The nanobody covered a largely helical face of a bacterial RelE/StbE family toxin, an mRNA interferase, together with the short strand at its N-terminus.

Target sequence: MQARWLRKALRNLEQAHDYIAKDDPEAAIRTALKIQVAVEQLVQFPLMGRVGRVKGTRELVIANTPYFVVYRLKDNTVEILRVLHTSRRYPD

Starting nanobody: QVQLVESGGGLVQPRGSLRLSCAASGFTSDIFFISWYRQAPGKEREMVSTILISSGGTNYSDSVKGRFTISRDNAKNTVYLHMNSLKPEDTAVYYCNAVIDEDSPWGQGTQVTVSS

The predicted pose of the binder on its target:
């Protein structure tokens, strides 16, 4: 199983980092790394996330952050679709 | 496309030092972070250290904090892992990984062996 980050998910990660970094650069780095570590865990345990709100997706809440990852399993690949703050409207 | 080549592994005595290099070719401005991982025989691959390319921010696993330093050469597309105070439990294949748009390439790995 391998991970593939789609463009929108990488853009989400960058935006989350930059938002936090305005007030706390070290927290921004720690948050980005927690998300990265969680994605590596998904490669090993692809079903650890819950069934997602959008058909065909799954969601994983990132421990000790206000973020969750939206992903799907496709052809032995964990595809990372979104990185979203829990307060953000989704799927809208 | 981006390709990564690790180098600098070898056999070293306990408490010794090594510098690993991760050279990126085909480098794009879309690389978000570069990480070092390691995998010892019979164990899962584990993250060692990460550098965020835009900010230069770094992080380390607890097992290497204070002994290892990750850095980037601004003039080259190369990330280094400076390993000091090496222990037998640091013995592993060391891999670099880059996260970029729609790709997460890995290098082929470089063996580090710390003899007892």
């Amino acid at each position: 199983m391998q991970a593939r980050w789609l463009r929108k998910a990488l853009r989400n990660l960058e935006q989350a980092h930059d938002y936090i970094a305005k007030d706390d650069p070290e927290a921004a780095i720690r948050t980005a790394l927690k998300i990265q570590v969680a994605v590596e865990q998904l490669v090993q345990f692809p079903l650890m996330g819950r069934v997602g709100r959008v058909k065909g997706t799954r969601e994983l809440v990132i421990a000790n952050t206000p973020y969750f990852v939206v992903y799907r399993l496709k052809d032995n690949t964990v595809e990372i679709l979104r990185v979203l703050h829990t307060s953000r409207r989704y799927p809208d | 496309q981006v390709q990564l080549v690790e180098s600098g592994g070898g056999l070293v005595q306990p408490r010794g030092s090594l510098r690993l290099s991760c050279a990126a070719s085909g480098f794009t401005s879309d690389i978000f972070f570069i990480s070092w991982y390691r995998q010892a025989p019979g164990k899962e691959r584990e993250m060692v250290s990460t550098i965020l390319i835009s900010s230069g921010g770094t992080n380390y696993s607890d097992s290497v904090k204070g002994r290892f330093t990750i850095s980037r050469d601004n003039a080259k597309n190369t990330v280094y892992l400076h390993m000091n105070s090496l222990k037998p439990e640091d013995t592993a294949v060391y891999y670099c990984n880059a996260v970029i748009d729609e790709d997460s390439p890995w290098g082929q790995g470089t063996q580090v062996t710390v003899s007892s």

Numbering is sequential along each chain, without an antibody scheme. At the start, the binder's CDR1 lay against the target's Leu10, Leu13, Glu14 and Gln36, CDR2 against His17, Ile29 and Leu33, and CDR3 along Arg4 to Arg7. Every structure here was computed rather than measured, so each effect on binding is a prediction. Mutated residues always belong to the binder.

## Mutant 1: E102I and S104N

According to the model, E102I with S104N likely enhanced binding over the starting design. In CDR3, Glu102 had made backbone hydrogen bonds with the target's Arg4 and Trp5 and touched Leu6, whereas Ile102 only grazed Arg7. Ser104 had brushed the target's Ala3, but the longer Asn104 packed on Trp5 and hydrogen-bonded to its backbone. That new grip may have helped, as may new hydrogen bonds from the binder's Tyr37 to Glu40 and Thr50 to Gln36. This mutant became the current lead.

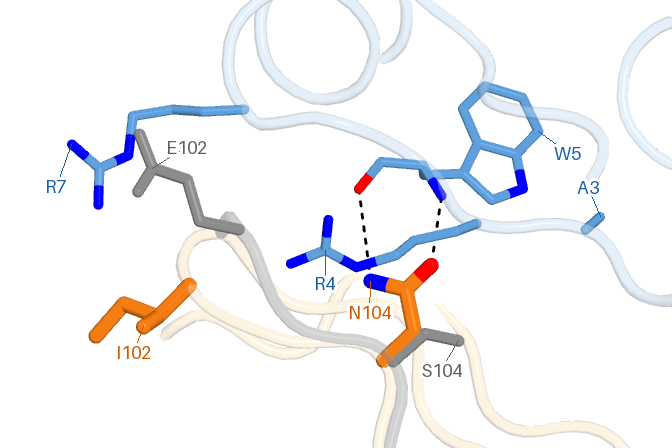
E102I and S104N near the target's Arg4, Trp5 and Arg7, with the old binder laid onto the new pose, old side chains gray, new ones orange and target residues blue. These views use one predicted model apiece and draw its polar contacts as dashes; the text counts only contacts that most of the models share.

## Mutant 2: F32Y and L52V

F32Y with L52V left a much weaker predicted binder than the current lead, with no reliable placement on the target. Phe32 in CDR1 had nestled among the target's Leu13, Glu14, His17 and Ala32, while Leu52 in CDR2 covered Ile29 and Leu33. Tyrosine's hydroxyl may have crowded the first site, or valine may have fallen short of the second.

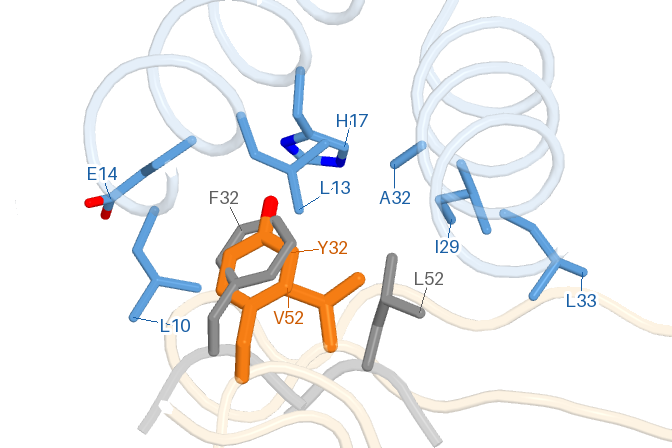
F32Y and L52V near the target's Leu13, His17, Ile29 and Leu33.

## Mutant 3: F32E and I100T

With F32E and I100T, binding was likely far looser than in the current lead. No dependable pose emerged. Ile100 in CDR3 had hardly touched the target's Leu10, so the likelier cause was replacing the well-packed Phe32 ring with a negative charge near the target's Glu14.

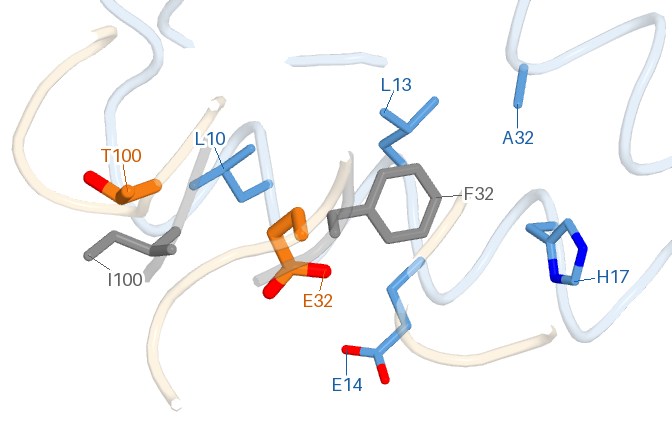
F32E and I100T near the target's Leu10, Leu13 and Glu14.

## Mutant 4: G57T and D103Y

The model suggested that G57T with D103Y sharply diminished binding. Gly57 in CDR2 had only skimmed the target's Ile29, and Asp103 in CDR3 had no consistent contact, so lost contacts did not explain why the pose became uncertain. Glycine allows backbone angles that threonine resists, so a distorted loop was one possibility.

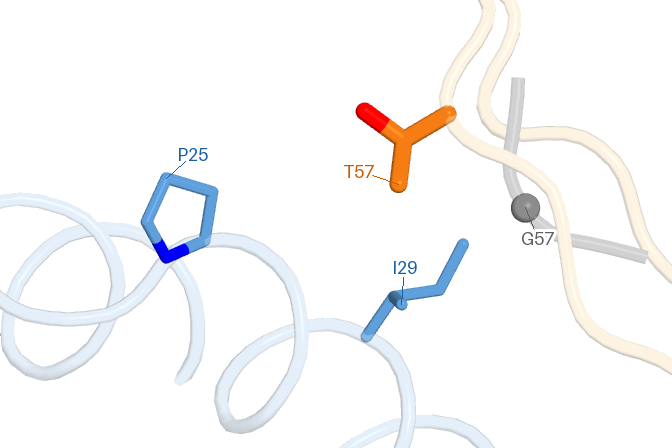
G57T near the target's Pro25 and Ile29.

## Mutant 5: F33V and N104R

F33V with N104R made the binder much weaker in prediction, and its position was unresolved. Phe33 in CDR1 had rested on the target's Leu13 and Gln36, a span valine may be too small to cover. Arginine also replaced the compact amide that had bonded to the target's Trp5 backbone, bringing positive charge to an arginine-rich region.

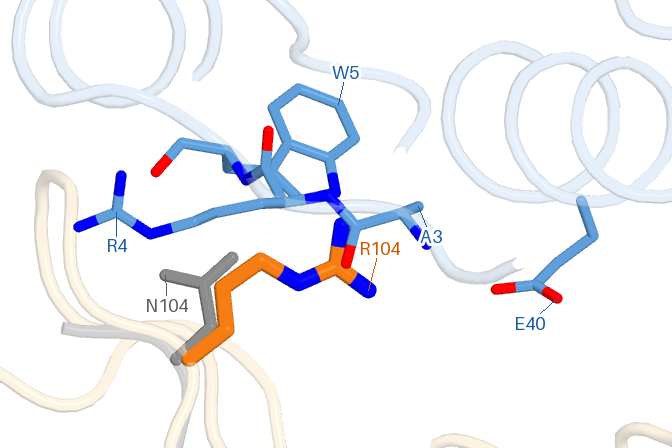
N104R near the target's Arg4, Trp5 and Glu40, with the mutant laid onto the earlier design's pose.

## Mutant 6: F32Q and D101Q

The F32Q and D101Q mutant likely bound far more loosely than the current lead, and it found no convincing pose. Asp101 in CDR3 had formed a salt bridge with the target's Arg11, which neutral glutamine cannot do. At position 32, glutamine removed the aromatic surface against the target's helices. Either loss could have mattered.

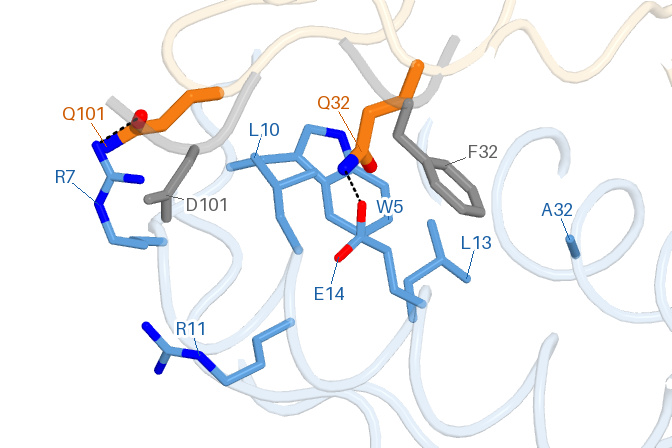
F32Q and D101Q near the target's Arg7, Arg11, Leu13 and Glu14.

## Mutant 7: L52T and I102T

By the model's account, L52T with I102T greatly reduced binding, leaving no trustworthy complex. Ile102 had little contact to lose. Leu52, however, had covered the target's hydrophobic Ile29 and Leu33, for which a short, polar threonine was plausibly a poor partner.

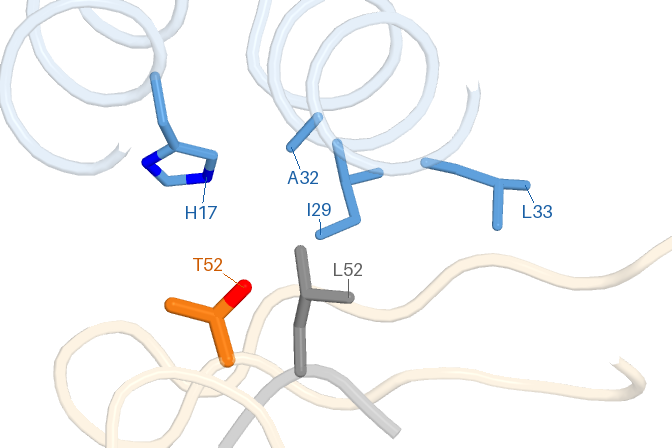
L52T near the target's Ile29 and Leu33.

## Mutant 8: F32L and N104Y

F32L with N104Y gave a far weaker predicted binder that could not be placed with confidence. Leucine kept position 32 hydrophobic but lacked the broad, flat ring. Tyrosine may also have been too bulky where Asn104 had fitted against the target's Trp5. The pairing left open whether leucine alone would have been tolerated.

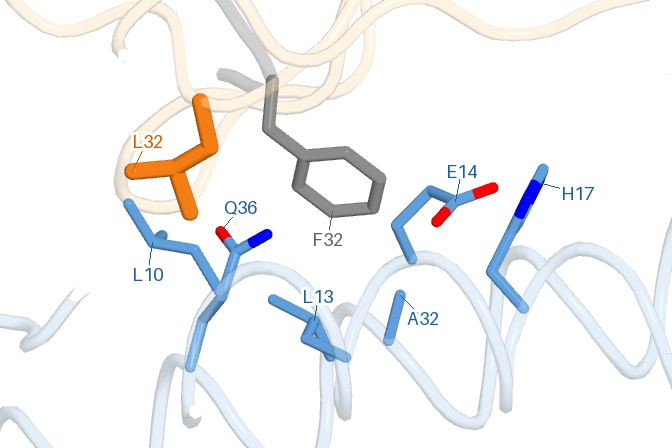
F32L near the target's Leu13, Glu14, His17 and Ala32.

## Mutant 9: D101E and I102N

With D101E and I102N, the binder was likely tighter than the current lead. Glu101, one carbon longer than aspartate, traded the salt bridge with the target's Arg11 for one with Arg7, and packed against that arginine too. Asn102 restored the backbone pairing with the target's Trp5 that Ile102 had lacked.

The pose also shifted. The binder's Phe33 gained contact with Ala32 and Leu33, and its framework Arg45 paired with Glu40, while Tyr37 and Thr50 lost their hydrogen bonds. The benefit could not be assigned to one mutation, and both were carried forward in the new current lead.

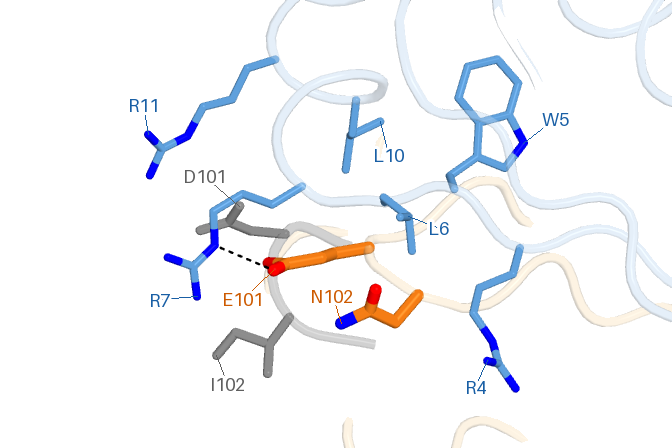
D101E and I102N near the target's Trp5, Arg7 and Arg11.

## Mutant 10: T50H and T58S

The model indicated that T50H with T58S strongly diminished binding. In CDR2, His50 kept threonine's contact with the target's Leu33 and added a hydrogen bond to Gln36, while position 58 still only grazed Ile29. Elsewhere, the binder's Phe33 traded Leu33 for Leu13, Asn104 lost its packing on Trp5, and Trp106 lost its packing on Glu40. The larger histidine may have gained its bond by unsettling the wider interface.

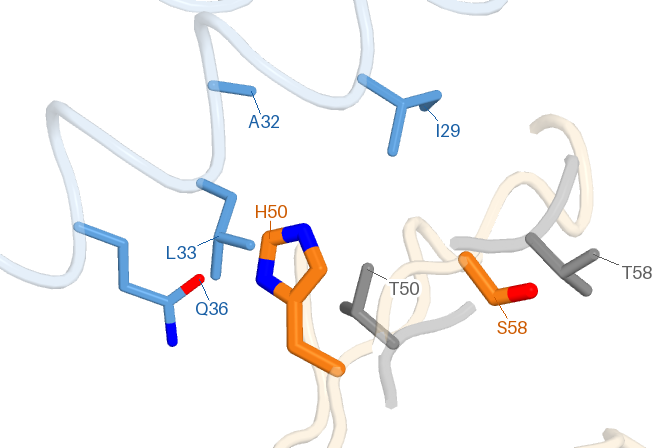
T50H and T58S near the target's Ile29, Leu33 and Gln36.

## Mutant 11: L52F and T58D

L52F with T58D left the binder much weaker by prediction, without a settled pose. In the current lead, Leu52 lay against the target's His17, where a rigid phenyl ring may not have fitted. Asp58 also introduced a charge close to the target's nonpolar Ile29.

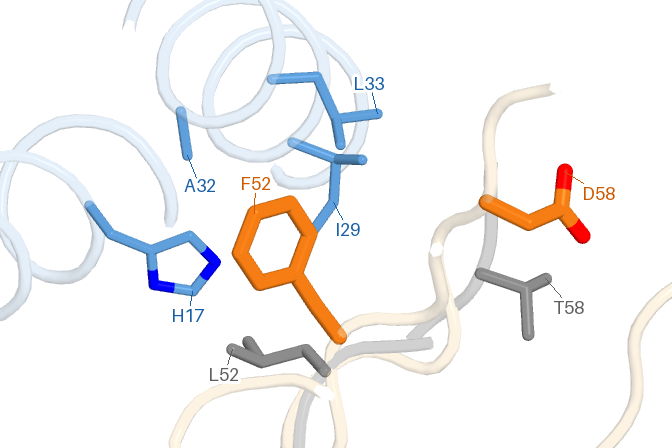
L52F and T58D near the target's His17 and Ile29.

## Mutant 12: F33Y and S35M

The F33Y and S35M mutant likely bound far more loosely than the current lead, and its placement was unreliable. Phe33 had packed on the target's Ala32, Leu33 and Gln36, perhaps leaving no room for a hydroxyl. Ser35 in CDR1 had no persistent target contact, but a long methionine could have crowded its neighbors.

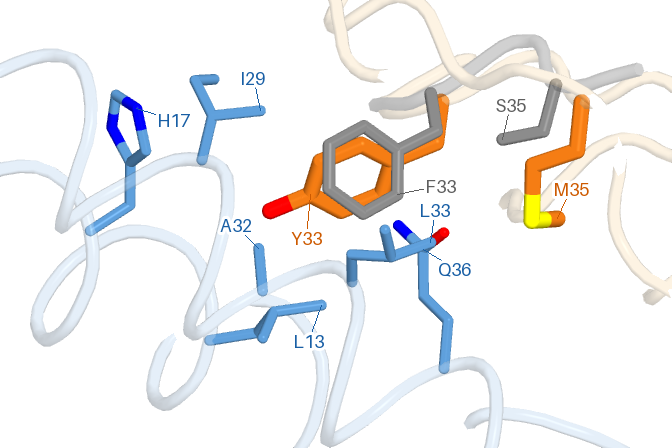
F33Y and S35M near the target's Ala32, Leu33 and Gln36.

## Mutant 13: N102F and D103Q

In the model, N102F with D103Q severely reduced binding and yielded no credible pose. Asn102 had paired its backbone with the target's Trp5, and Asp103 had lightly touched Ala3 through Trp5. Backbone bonds need no particular side chain, so the contacts offered little explanation, though the new residues may have reshaped the loop.

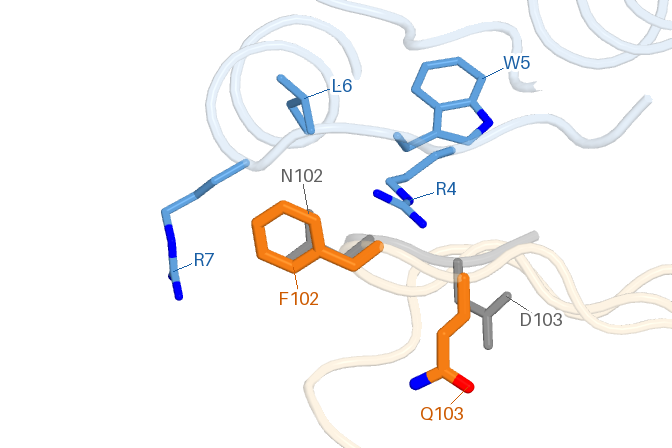
N102F and D103Q near the target's Arg4, Trp5 and Leu6.

## Mutant 14: L52I and I100A

L52I with I100A produced a much stronger predicted binder. Where Leu52 had touched the target's His17, Ile52 packed on Ile29, pairing two branched hydrophobic side chains. Ala100, like isoleucine before it, only brushed the target's Trp5 and Leu10. Better CDR2 packing or a less crowded CDR3 may have helped, but these modest contact changes did not fully explain so large a gain. This mutant became the current lead.

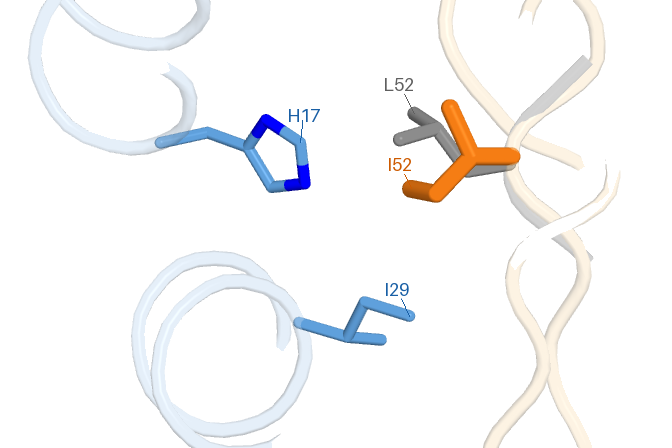
L52I near the target's His17 and Ile29.

## Mutant 15: I52L and N97F

With I52L and N97F, binding was likely far looser than in the current lead. Leu52 touched both His17 and Ile29 on the target. In CDR3, Phe97 packed on the target's Gln36 but could not make Asn97's hydrogen bond. The binder's Val99 and Asn104 also lost Gln36, and Met47 lost Leu33, although Asn104 gained contacts with Arg4 and the Trp5 backbone. Disruption around Gln36 was a plausible cause, but the return to leucine may have contributed.

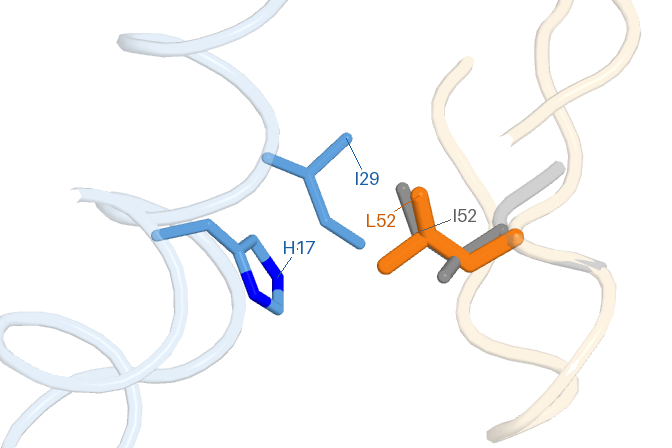
I52L near the target's His17 and Ile29.

## Mutant 16: F33M and N104S

The model suggested that F33M with N104S diminished binding. Met33 preserved phenylalanine's contacts with the target's Ala32 and Gln36. Asn104 had packed on Ala3 and Trp5 and hydrogen-bonded to Trp5 and Gln36, whereas the shorter serine only brushed Ala3 and Trp5. The binder's Val99 also lost Gln36. New contacts elsewhere, including a bond from its Tyr37 to Gln36, apparently did not compensate.

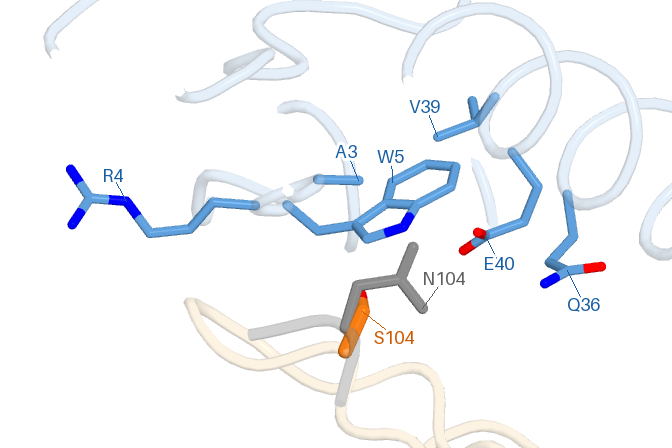
N104S near the target's Ala3, Trp5 and Gln36.

## What the predictions favored

Mutant 14 was the best overall, with a confidently modeled interface and far stronger predicted binding than the start. It carried L52I, I100A, D101E, E102N and S104N.

Final nanobody: QVQLVESGGGLVQPRGSLRLSCAASGFTSDIFFISWYRQAPGKEREMVSTIIISSGGTNYSDSVKGRFTISRDNAKNTVYLHMNSLKPEDTAVYYCNAVAENDNPWGQGTQVTVSS

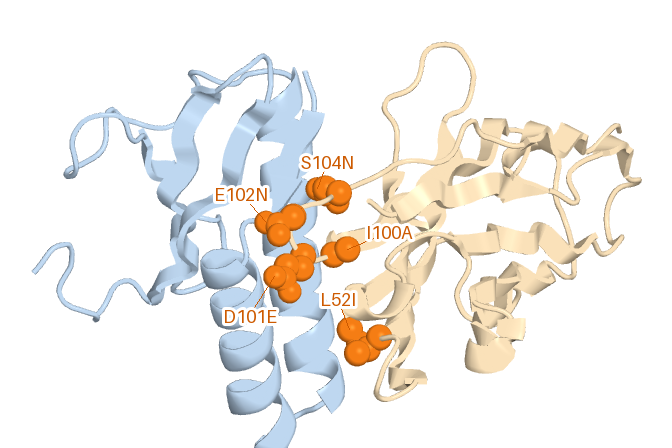
The whole final complex, with the target pale blue, the binder pale orange and side chains that differ from the start as orange spheres.

Against the target's helices, the predictions favored nonpolar side chains of matching size: the binder's Phe32 over Leu10, Leu13, Glu14 and His17, Phe33 against Ala32 and Gln36, and Ile52 on Ile29, with Met47 and Thr50 covering Leu33.

Elsewhere they favored specific polar partners. The binder's Glu101 met Arg7, Asn102 paired backbones with Trp5, Asn97 bonded to Gln36, and Asn104 linked Trp5 with Gln36. Framework Arg45 and Trp106 engaged the target's Glu40, and a small alanine sufficed at binder position 100.

Because mutations came in pairs, the warnings apply to single positions only by inference. The predictions argued against replacing either CDR1 phenylalanine, putting a smaller, polar or aromatic residue at 52, removing the negative charge at 101, adding bulk at 50 or 97, or giving up asparagine at 104.